Refining a nanobody against an anti-sigma factor antagonist

The nanobody covers two helical stretches of its target, an anti-sigma factor antagonist from an Armatimonadota bacterium, along with nearby loop and strand residues. One stretch presents lysines, leucines and a serine, while the other has an acidic pair followed by hydrophobic residues.

Target sequence: MAEAWRVSRLQIEVKYQDNIPIIAASGECDLITSRKLKETIDNLIATGHCKIIFDFTNMTYIDSSGFRTLLDAKKKTSLKGGDIVLVSPSSPVERVYKLLHLDELIVRTDEVESAVQKLETLSCS

Starting nanobody: EVQLQASGGGLVQPGGSLRLSCAASGIIMNLYRFSWYRQAPGKQREVVATIGAQGGTKYQDSVEGRFTISRDMAKNTVYLQMNSLKPEDTAVYFCNAYDLIDLDNDYWGQGTQVTVSS

The two are predicted to dock like this:
């Protein structure tokens, strides 16, 4: 029964604002747990979403595998005329984001409202 | 195939203006950093202006305030507006696209000559 109630090191909640999905992720995003994040992203894209907000306020750890998942999301959404936004990254996420120089590629905002406003101007194909 | 085609060079008097264009095909603009480089005779190629995937710009000190890099997402084109031109701006100008997702690849356009002389 240990496996039946075992909580993943990465918890994901999908919320919506103005029909834009917000992936609120908490815990640790690494090579293993990033598969859950990838599956969530791929499902949203497959169901027609091309604008995705990542709320990483409660992310306690992320590595290059975790950020590769965001880069792949950036590519997939951009192919459809959309984009991604990183919202309110925690200190560990902010540190890796800056170390990898991702500020040139991934839009970052302090609040979901700002992210929605930036994404609303895009037209998906 | 990614292709960059630079144009708009020419001969101009000091104080004049030119607008360079870099038409890009086969790319999605918000995945790339675009730069204008220049190379004067006998000198190394140097970066002049850069526009990032999010539209942020950076300039070489010697051109800041005189040159403006911009892009038109609908036309897939990057521009360099060059005002208050000086003889030292004489060079071949190249556009470059650097892939921010796949860091092993960048692409270069053919050069366009800018000559500033009396």
């Amino acid at each position: 029964m240990a496996e039946a109630w075992r909580v993943s090191r990465l918890q994901i909640e999908v919320k919506y604002q103005d029909n834009i999905p917000i992936i609120a992720a908490s815990g640790e995003c690494d090579l293993i747990t990033s598969r859950k994040l990838k599956e969530t992203i791929d499902n949203l894209i497959a169901t027609g979403h091309c604008k995705i907000i990542f709320d990483f306020t409660n992310m306690t750890y992320i590595d290059s595998s975790g950020f590769r998942t965001l880069l792949d999301a950036k590519k997939k959404t951009s192919l459809k005329g959309g984009d991604i936004v990183l919202v309110s990254p925690s200190s560990p996420v902010e540190r890796v984001y800056k170390l990898l120089h991702l500020d040139e590629l991934i839009v970052r905002t302090d609040e979901v409202e700002s992210a929605v406003q930036k994404l609303e101007t895009l037209s998906c194909s | 195939e990614v292709q960059l085609q630079a144009s708009g060079g020419g001969l101009v008097q000091p104080g004049g203006s030119l607008r360079l264009s870099c038409a890009a095909s086969g790319i999605i603009m918000n995945l790339y950093r675009f730069s204008w480089y220049r190379q004067a005779p006998g000198k190394q190629r140097e970066v002049v202006a850069t526009i990032g995937a999010q539209g942020g710009t950076k300039y070489q000190d010697s051109v800041e305030g005189r040159f403006t890099i911009s892009r038109d997402m609908a036309k897939n084109t990057v521009y360099l507006q060059m005002n208050s031109l000086k003889p030292e701006d004489t060079a071949v100008y190249f556009c470059n696209a650097y892939d921010l997702i796949d860091l092993d690849n960048d692409y270069w356009g053919q050069g366009t000559q800018v000559t500033v002389s009396s």

Residues are numbered sequentially along each chain, without an antibody numbering scheme. Initially, the binder's CDR1 lies against target Lys74, Lys75, Ser78 and Leu79 and reaches across to Glu104. CDR2 covers target Asp103 to Val107, and CDR3 meets target Leu71, Glu104 and Leu105.

All structures and changes in binding described here are predictions, not measurements. Each candidate is built on the template, the best design so far, and compared with it.

1. The first candidate combines I28V in CDR1 with Q54T in CDR2. Binder Ile28 rests on target Ser78 and Leu79, while binder Gln54 hydrogen-bonds to the target backbone at Asp103 and Ile106. With both substitutions applied, predicted binding is enhanced, and this becomes the template. Val28 keeps only the Ser78 contact. Thr54 retains the Asp103 bond and lies along target Glu104 to Val107, and both it and binder Ala53 pair their backbones with that of Glu104. Binder Asn30 gains bonds to target Lys74 and Asp83. Shorter side chains may let the loops settle closer, though neither substitution can be credited alone.

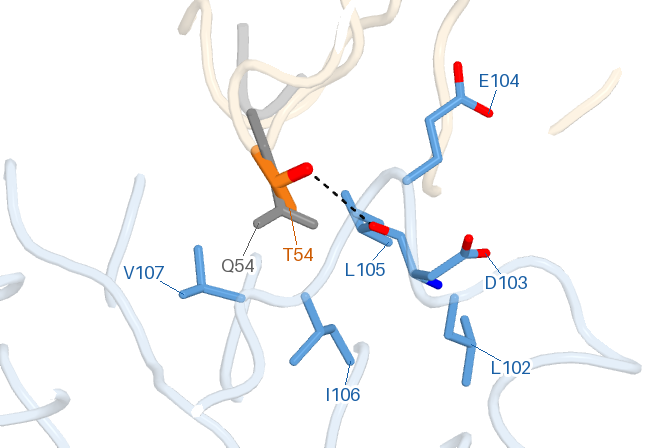
Q54T beside target Leu102 to Val107, with the old side chain gray, the new one orange and target residues blue. Throughout, dashed lines are the polar contacts of just the one model drawn; only those that persist from model to model count as bonds in the text.

2. T54D puts an acid in place of the binder threonine lying along target Asp103 to Val107. This substitution is predicted to weaken binding. Asp54 touches only target Glu104, and the new bonds from binder Asn30 disappear. Repulsion between the two carboxylates probably unsettles the loop.

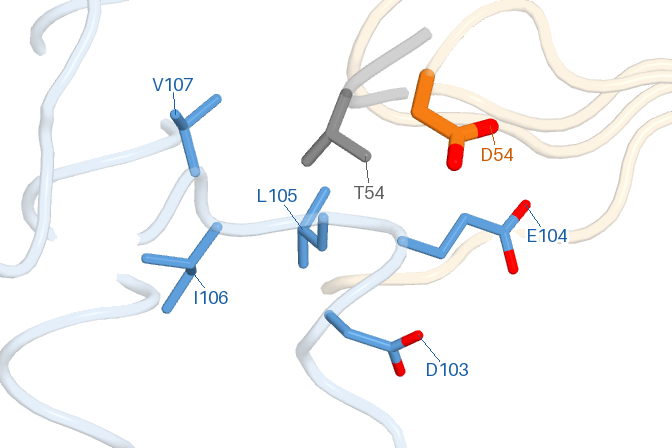
T54D beside target Asp103 to Val107.

3. T54H swaps the same threonine, with its backbone bond to target Glu104, for histidine. The variant shows a predicted loss of affinity. His54 still bonds to target Asp103 but gives up the Glu104 pairing and the Ile106 contact, and binder Ile101 leaves target Leu105. The ring may be too bulky to sit as threonine does.

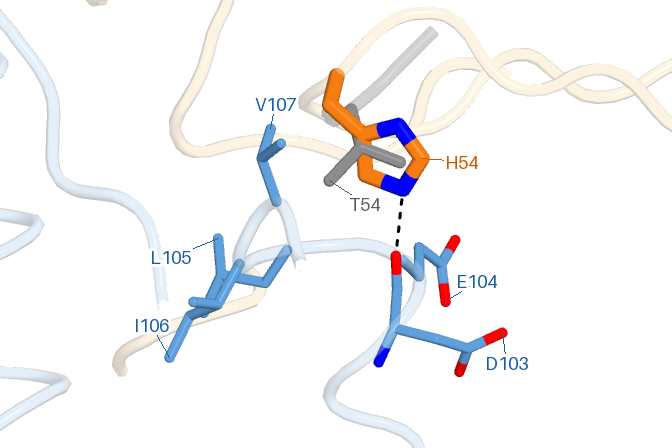
T54H with target Asp103 to Val107.

4. G52S adds a small polar side chain in CDR2, where binder Gly52 only grazes target Glu104. Following G52S, modelled binding is enhanced, and the substitution joins the template. Ser52 rests against Glu104, plausibly filling a small gap without crowding its neighbours.

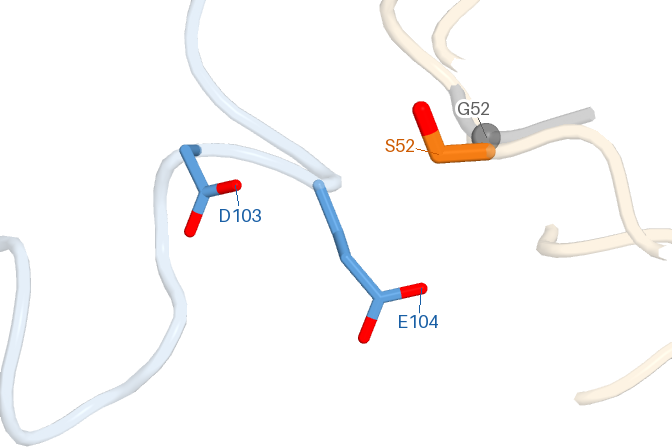
G52S beside target Asp103 and Glu104.

5. V28M lengthens binder Val28, which touches target Ser78. Under this variant, the interaction is expected to be disfavoured. Met28 reaches both Ser78 and target Leu79, so the contacts alone do not explain the result. Holding a flexible side chain in place may cost more than the added contact returns.

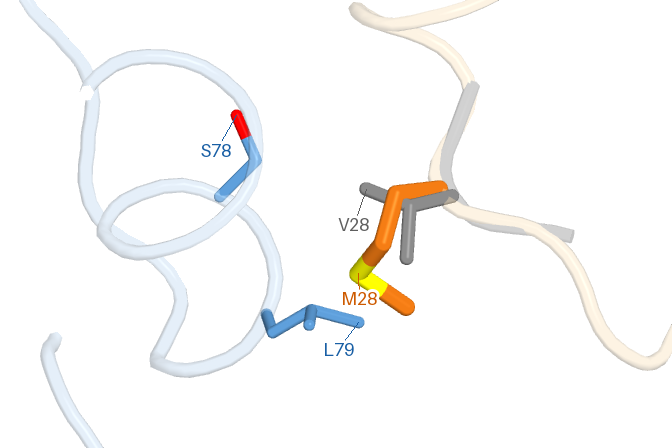
V28M beside target Ser78 and Leu79.

6. S52N and T54G alter CDR2 together, where binder Ser52 touches target Glu104 and binder Thr54 spans target Asp103 to Val107. Relative to the template, the pair makes a far poorer predicted binder. Asn52 still meets Glu104, but Gly54 keeps only its backbone bond to that residue. Lost threonine packing and a looser loop are likely causes, although the two substitutions are not separated.

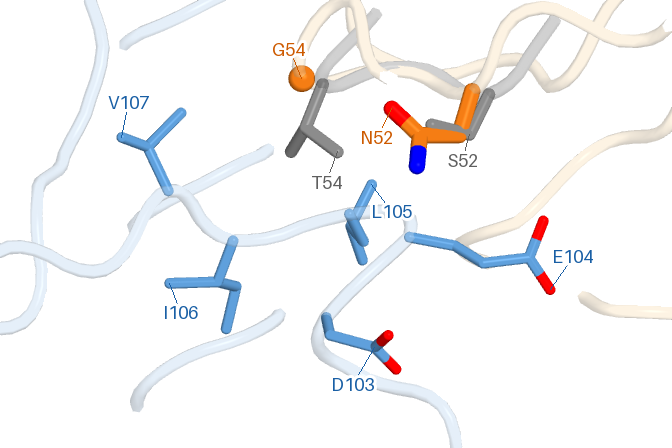
T54G and S52N with target Asp103 to Val107.

7. This candidate carries S52K, T54S and D102N. Binder Ser52 and Thr54 both contact target Glu104, and binder Asp102 in CDR3 brushes target Lys75. With all three applied, predicted binding is reduced. Lys52 forms a salt bridge with target Asp103, and Ser54 remains hydrogen-bonded to the target backbone. However, Ser54 no longer presses against target Glu104 or Ile106, and binder Ile101 loses target Leu71. The polar gains apparently fail to repay the lost packing.

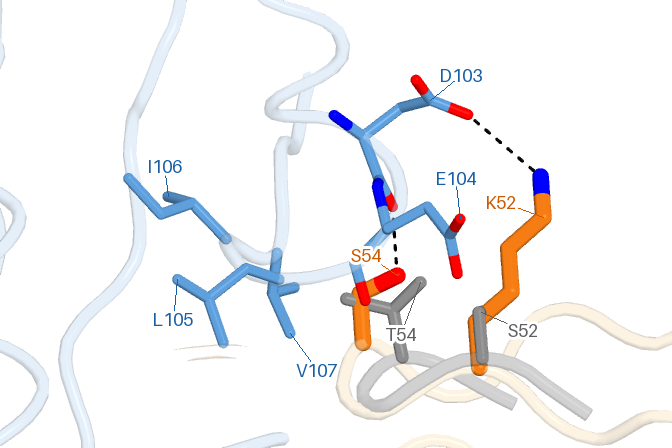
T54S and S52K with target Asp103 to Val107.

8. R33L and D102Y replace binder Arg33 in CDR1, which forms a salt bridge with target Glu104, and binder Asp102, which skims target Lys75. Together they are computed to weaken binding greatly. The nanobody adopts a different pose, with Leu33 against the target's Leu100 and His101 and the Tyr102 backbone bonded to Lys75. Losing the salt bridge may release an anchor, but the tyrosine could also contribute.

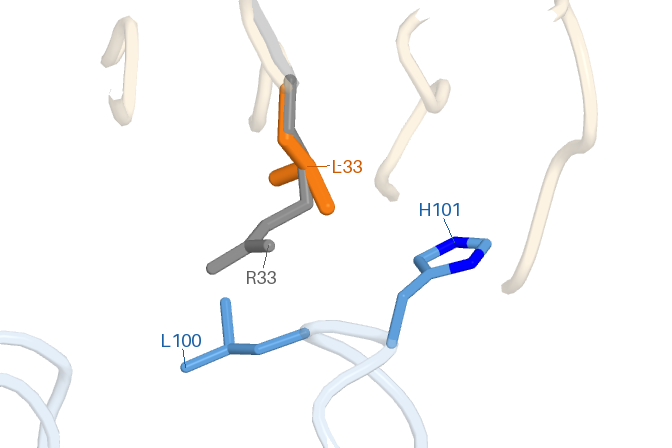
R33L near target Leu100 and His101, with the old binder laid onto the new pose.

9. L31W, S52N and I101V involve all three CDRs. Binder Leu31 lies on target Lys74, Lys75 and Ser78, binder Ser52 on target Glu104, and binder Ile101 on target Leu71, Lys75 and Leu105. The variant gives a predicted affinity loss. Trp31 trades Lys74 for target Leu79, Val101 no longer reaches Leu71, and Asn52 touches Glu104 while binder Thr54 stops packing there. The resized side chains may fit less snugly, though their individual shares are unknown.

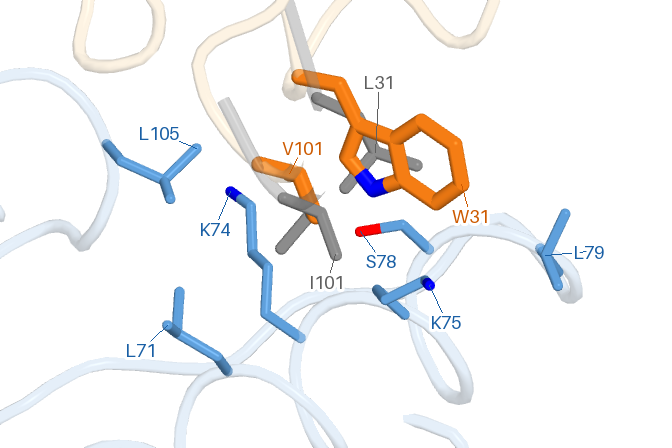
L31W and I101V with target Leu71, Lys74, Lys75, Ser78, Leu79 and Leu105.

10. S52R, I101M and D102E change the binder's serine beside target Glu104, its isoleucine on target Leu71, Lys75 and Leu105, and its aspartate near Lys75. Following these substitutions, modelled binding is reduced. Arg52 forms a salt bridge with target Asp103, Met101 keeps the isoleucine's partners, and Glu102 makes no lasting contact. These contacts offer no clear explanation, but they show that adding a salt bridge need not improve a design.

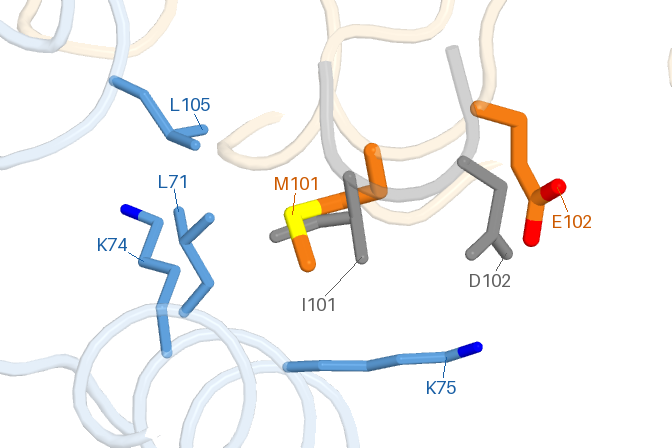
I101M and D102E with target Leu71, Lys74, Lys75 and Leu105.

11. G56I and T57I in CDR2 come with D106N in CDR3. None of the three original binder residues touches the target consistently. Relative to the template, this candidate is a better predicted binder, and all three substitutions are carried forward. Ile56 rests on target Asp103, and binder Thr54 gains a bond to the backbone of target Glu104. Ile57 and Asn106 still make no lasting contact. A broader CDR2 footprint is a plausible reason, but indirect effects from positions 57 and 106 cannot be excluded.

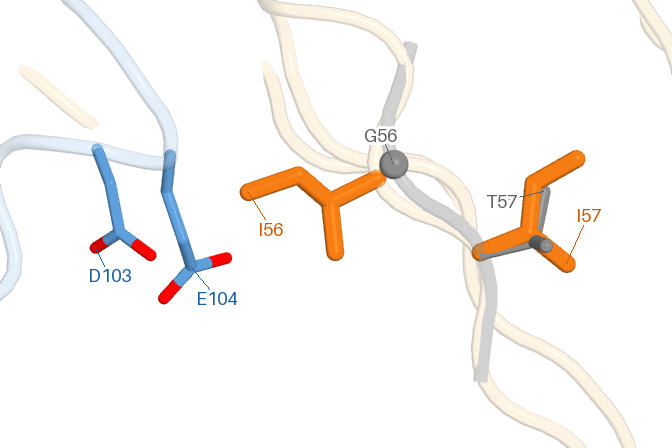
G56I and T57I with target Asp103 and Glu104.

12. R33P replaces the binder arginine paired with target Glu104. Under this variant, the interaction is expected to be strongly disfavoured. Pro33 has no stable partner on the target, and binder Leu100 also loses Glu104. Binder Lys58 takes up a salt bridge with Glu104, and the backbone of binder Ile101 bonds to target Arg68. These apparently cannot replace the arginine, and proline may also strain the local backbone.

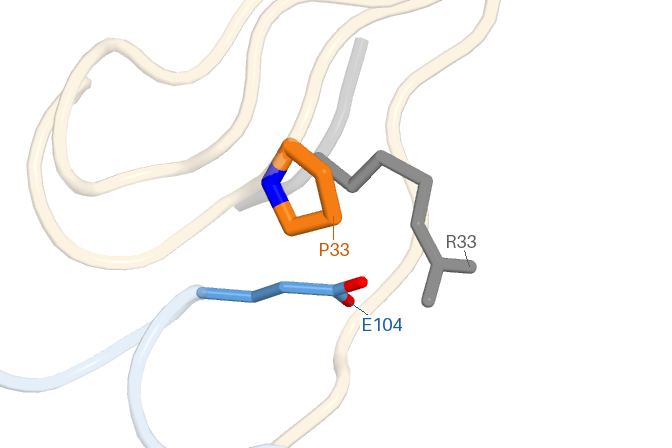
R33P with target Glu104.

13. R33S exchanges the same salt-bridging arginine for a small polar residue. With R33S applied, predicted binding is reduced, though less severely than with proline. Ser33 makes no lasting contact, binder Leu100 again loses target Glu104, and binder Lys58 again steps in. Because serine lacks proline's backbone constraints, this suggests that the arginine side chain itself matters.

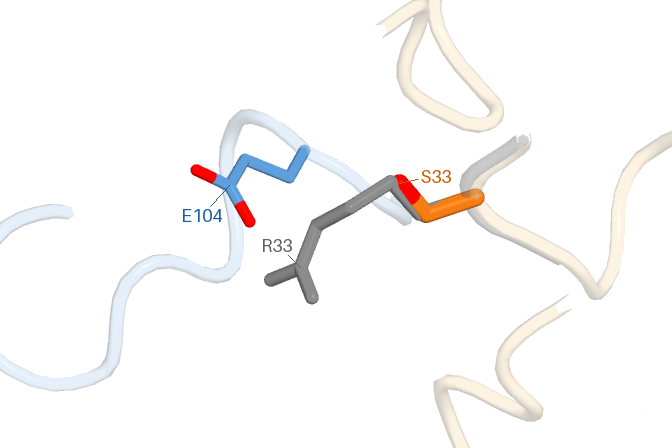
R33S with target Glu104.

14. T54Q restores the starting glutamine where binder Thr54 bonds to the backbone of target Asp103 and Glu104 and lies along Glu104 to Val107. The reversal is predicted to weaken binding. Gln54 bonds to the target backbone at Asp103, Glu104 and Ile106 but packs only against Asp103 and Val107, and binder Ile56 loses Asp103. This single substitution shows a preference for threonine, probably because its compact branch fits more closely.

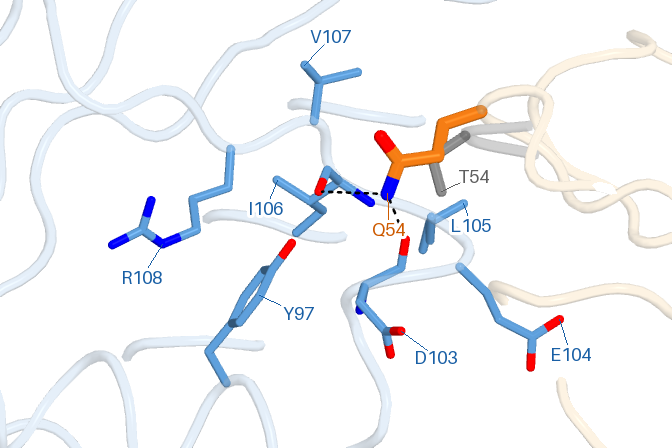
T54Q with target Tyr97 and Asp103 to Arg108.

15. N30L, S52T and T54Y replace three hydrogen-bonding binder residues. Asn30 bonds to target Lys74, Ser78 and Asp83, while Ser52 and Thr54 both bond to the backbone of target Glu104. The variant shows a large predicted loss of affinity. Leu30 makes only glancing contacts, and Thr52 touches Glu104 without the hydrogen bond. Tyr54 bonds instead to Lys74 and Asp83, and the backbone pairing between CDR2 and Glu104 disappears. Disrupting both polar networks probably explains the drop, though no single substitution is isolated.

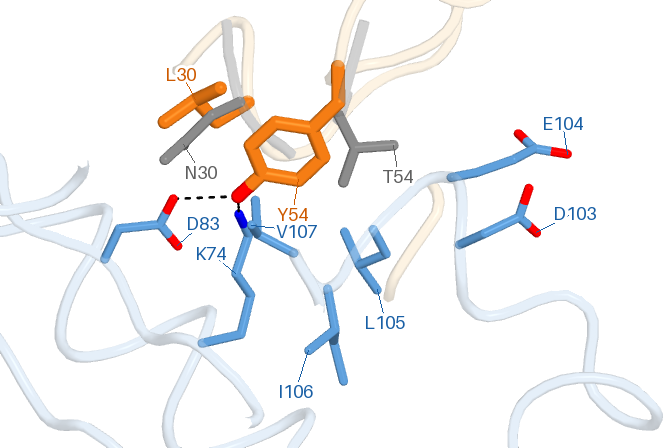
T54Y and N30L with target Lys74, Asp83 and Asp103 to Val107.

The best design overall is candidate 11, which carries I28V, G52S, Q54T, G56I, T57I and D106N. Its predicted binding is far better than that of the starting nanobody, and its interface is modelled with confidence.

Final nanobody: EVQLQASGGGLVQPGGSLRLSCAASGIVMNLYRFSWYRQAPGKQREVVATISATGIIKYQDSVEGRFTISRDMAKNTVYLQMNSLKPEDTAVYFCNAYDLIDLDNNYWGQGTQVTVSS

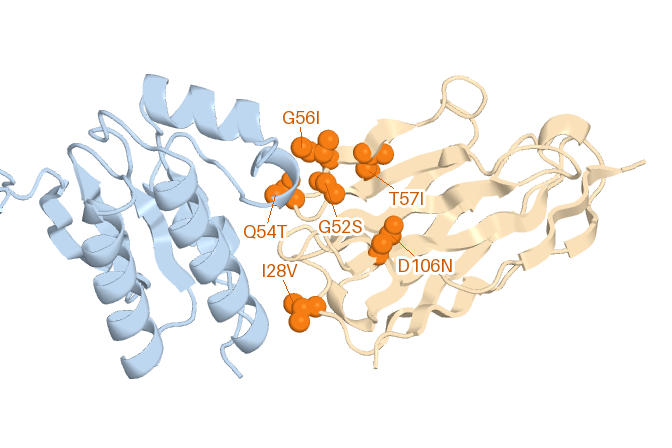
The final complex, with the target pale blue, the binder pale orange and side chains that differ from the start as orange spheres.

The predictions favour a binder that holds target Glu104 by both side chain and backbone. Binder Arg33 supplies the opposite charge, while a small polar Ser52, the backbone of Ala53 and a compact, branched Thr54 supply hydrogen bonds. Thr54 also covers target Leu105 to Val107, and binder Ile56 extends the packing to target Asp103.

Elsewhere, the favoured design keeps a polar Asn30 for target Lys74, Ser78 and Asp83, and an acidic Asp102 that pairs with target Lys75. Moderately sized aliphatic binder residues complete the interface: Val28 and Leu31 around target Ser78, Leu100 on target Glu104 and Leu105, and Ile101 spanning target Leu71 and Leu105.

The predictions argue against removing binder Arg33, placing methionine at position 28, or making position 54 acidic, long or bulky. Candidates that shrink position 54 or enlarge Ser52 also fare worse, although only tested alongside other substitutions. On this surface, preserving the close fit of CDR2 appears to count for more than adding salt bridges.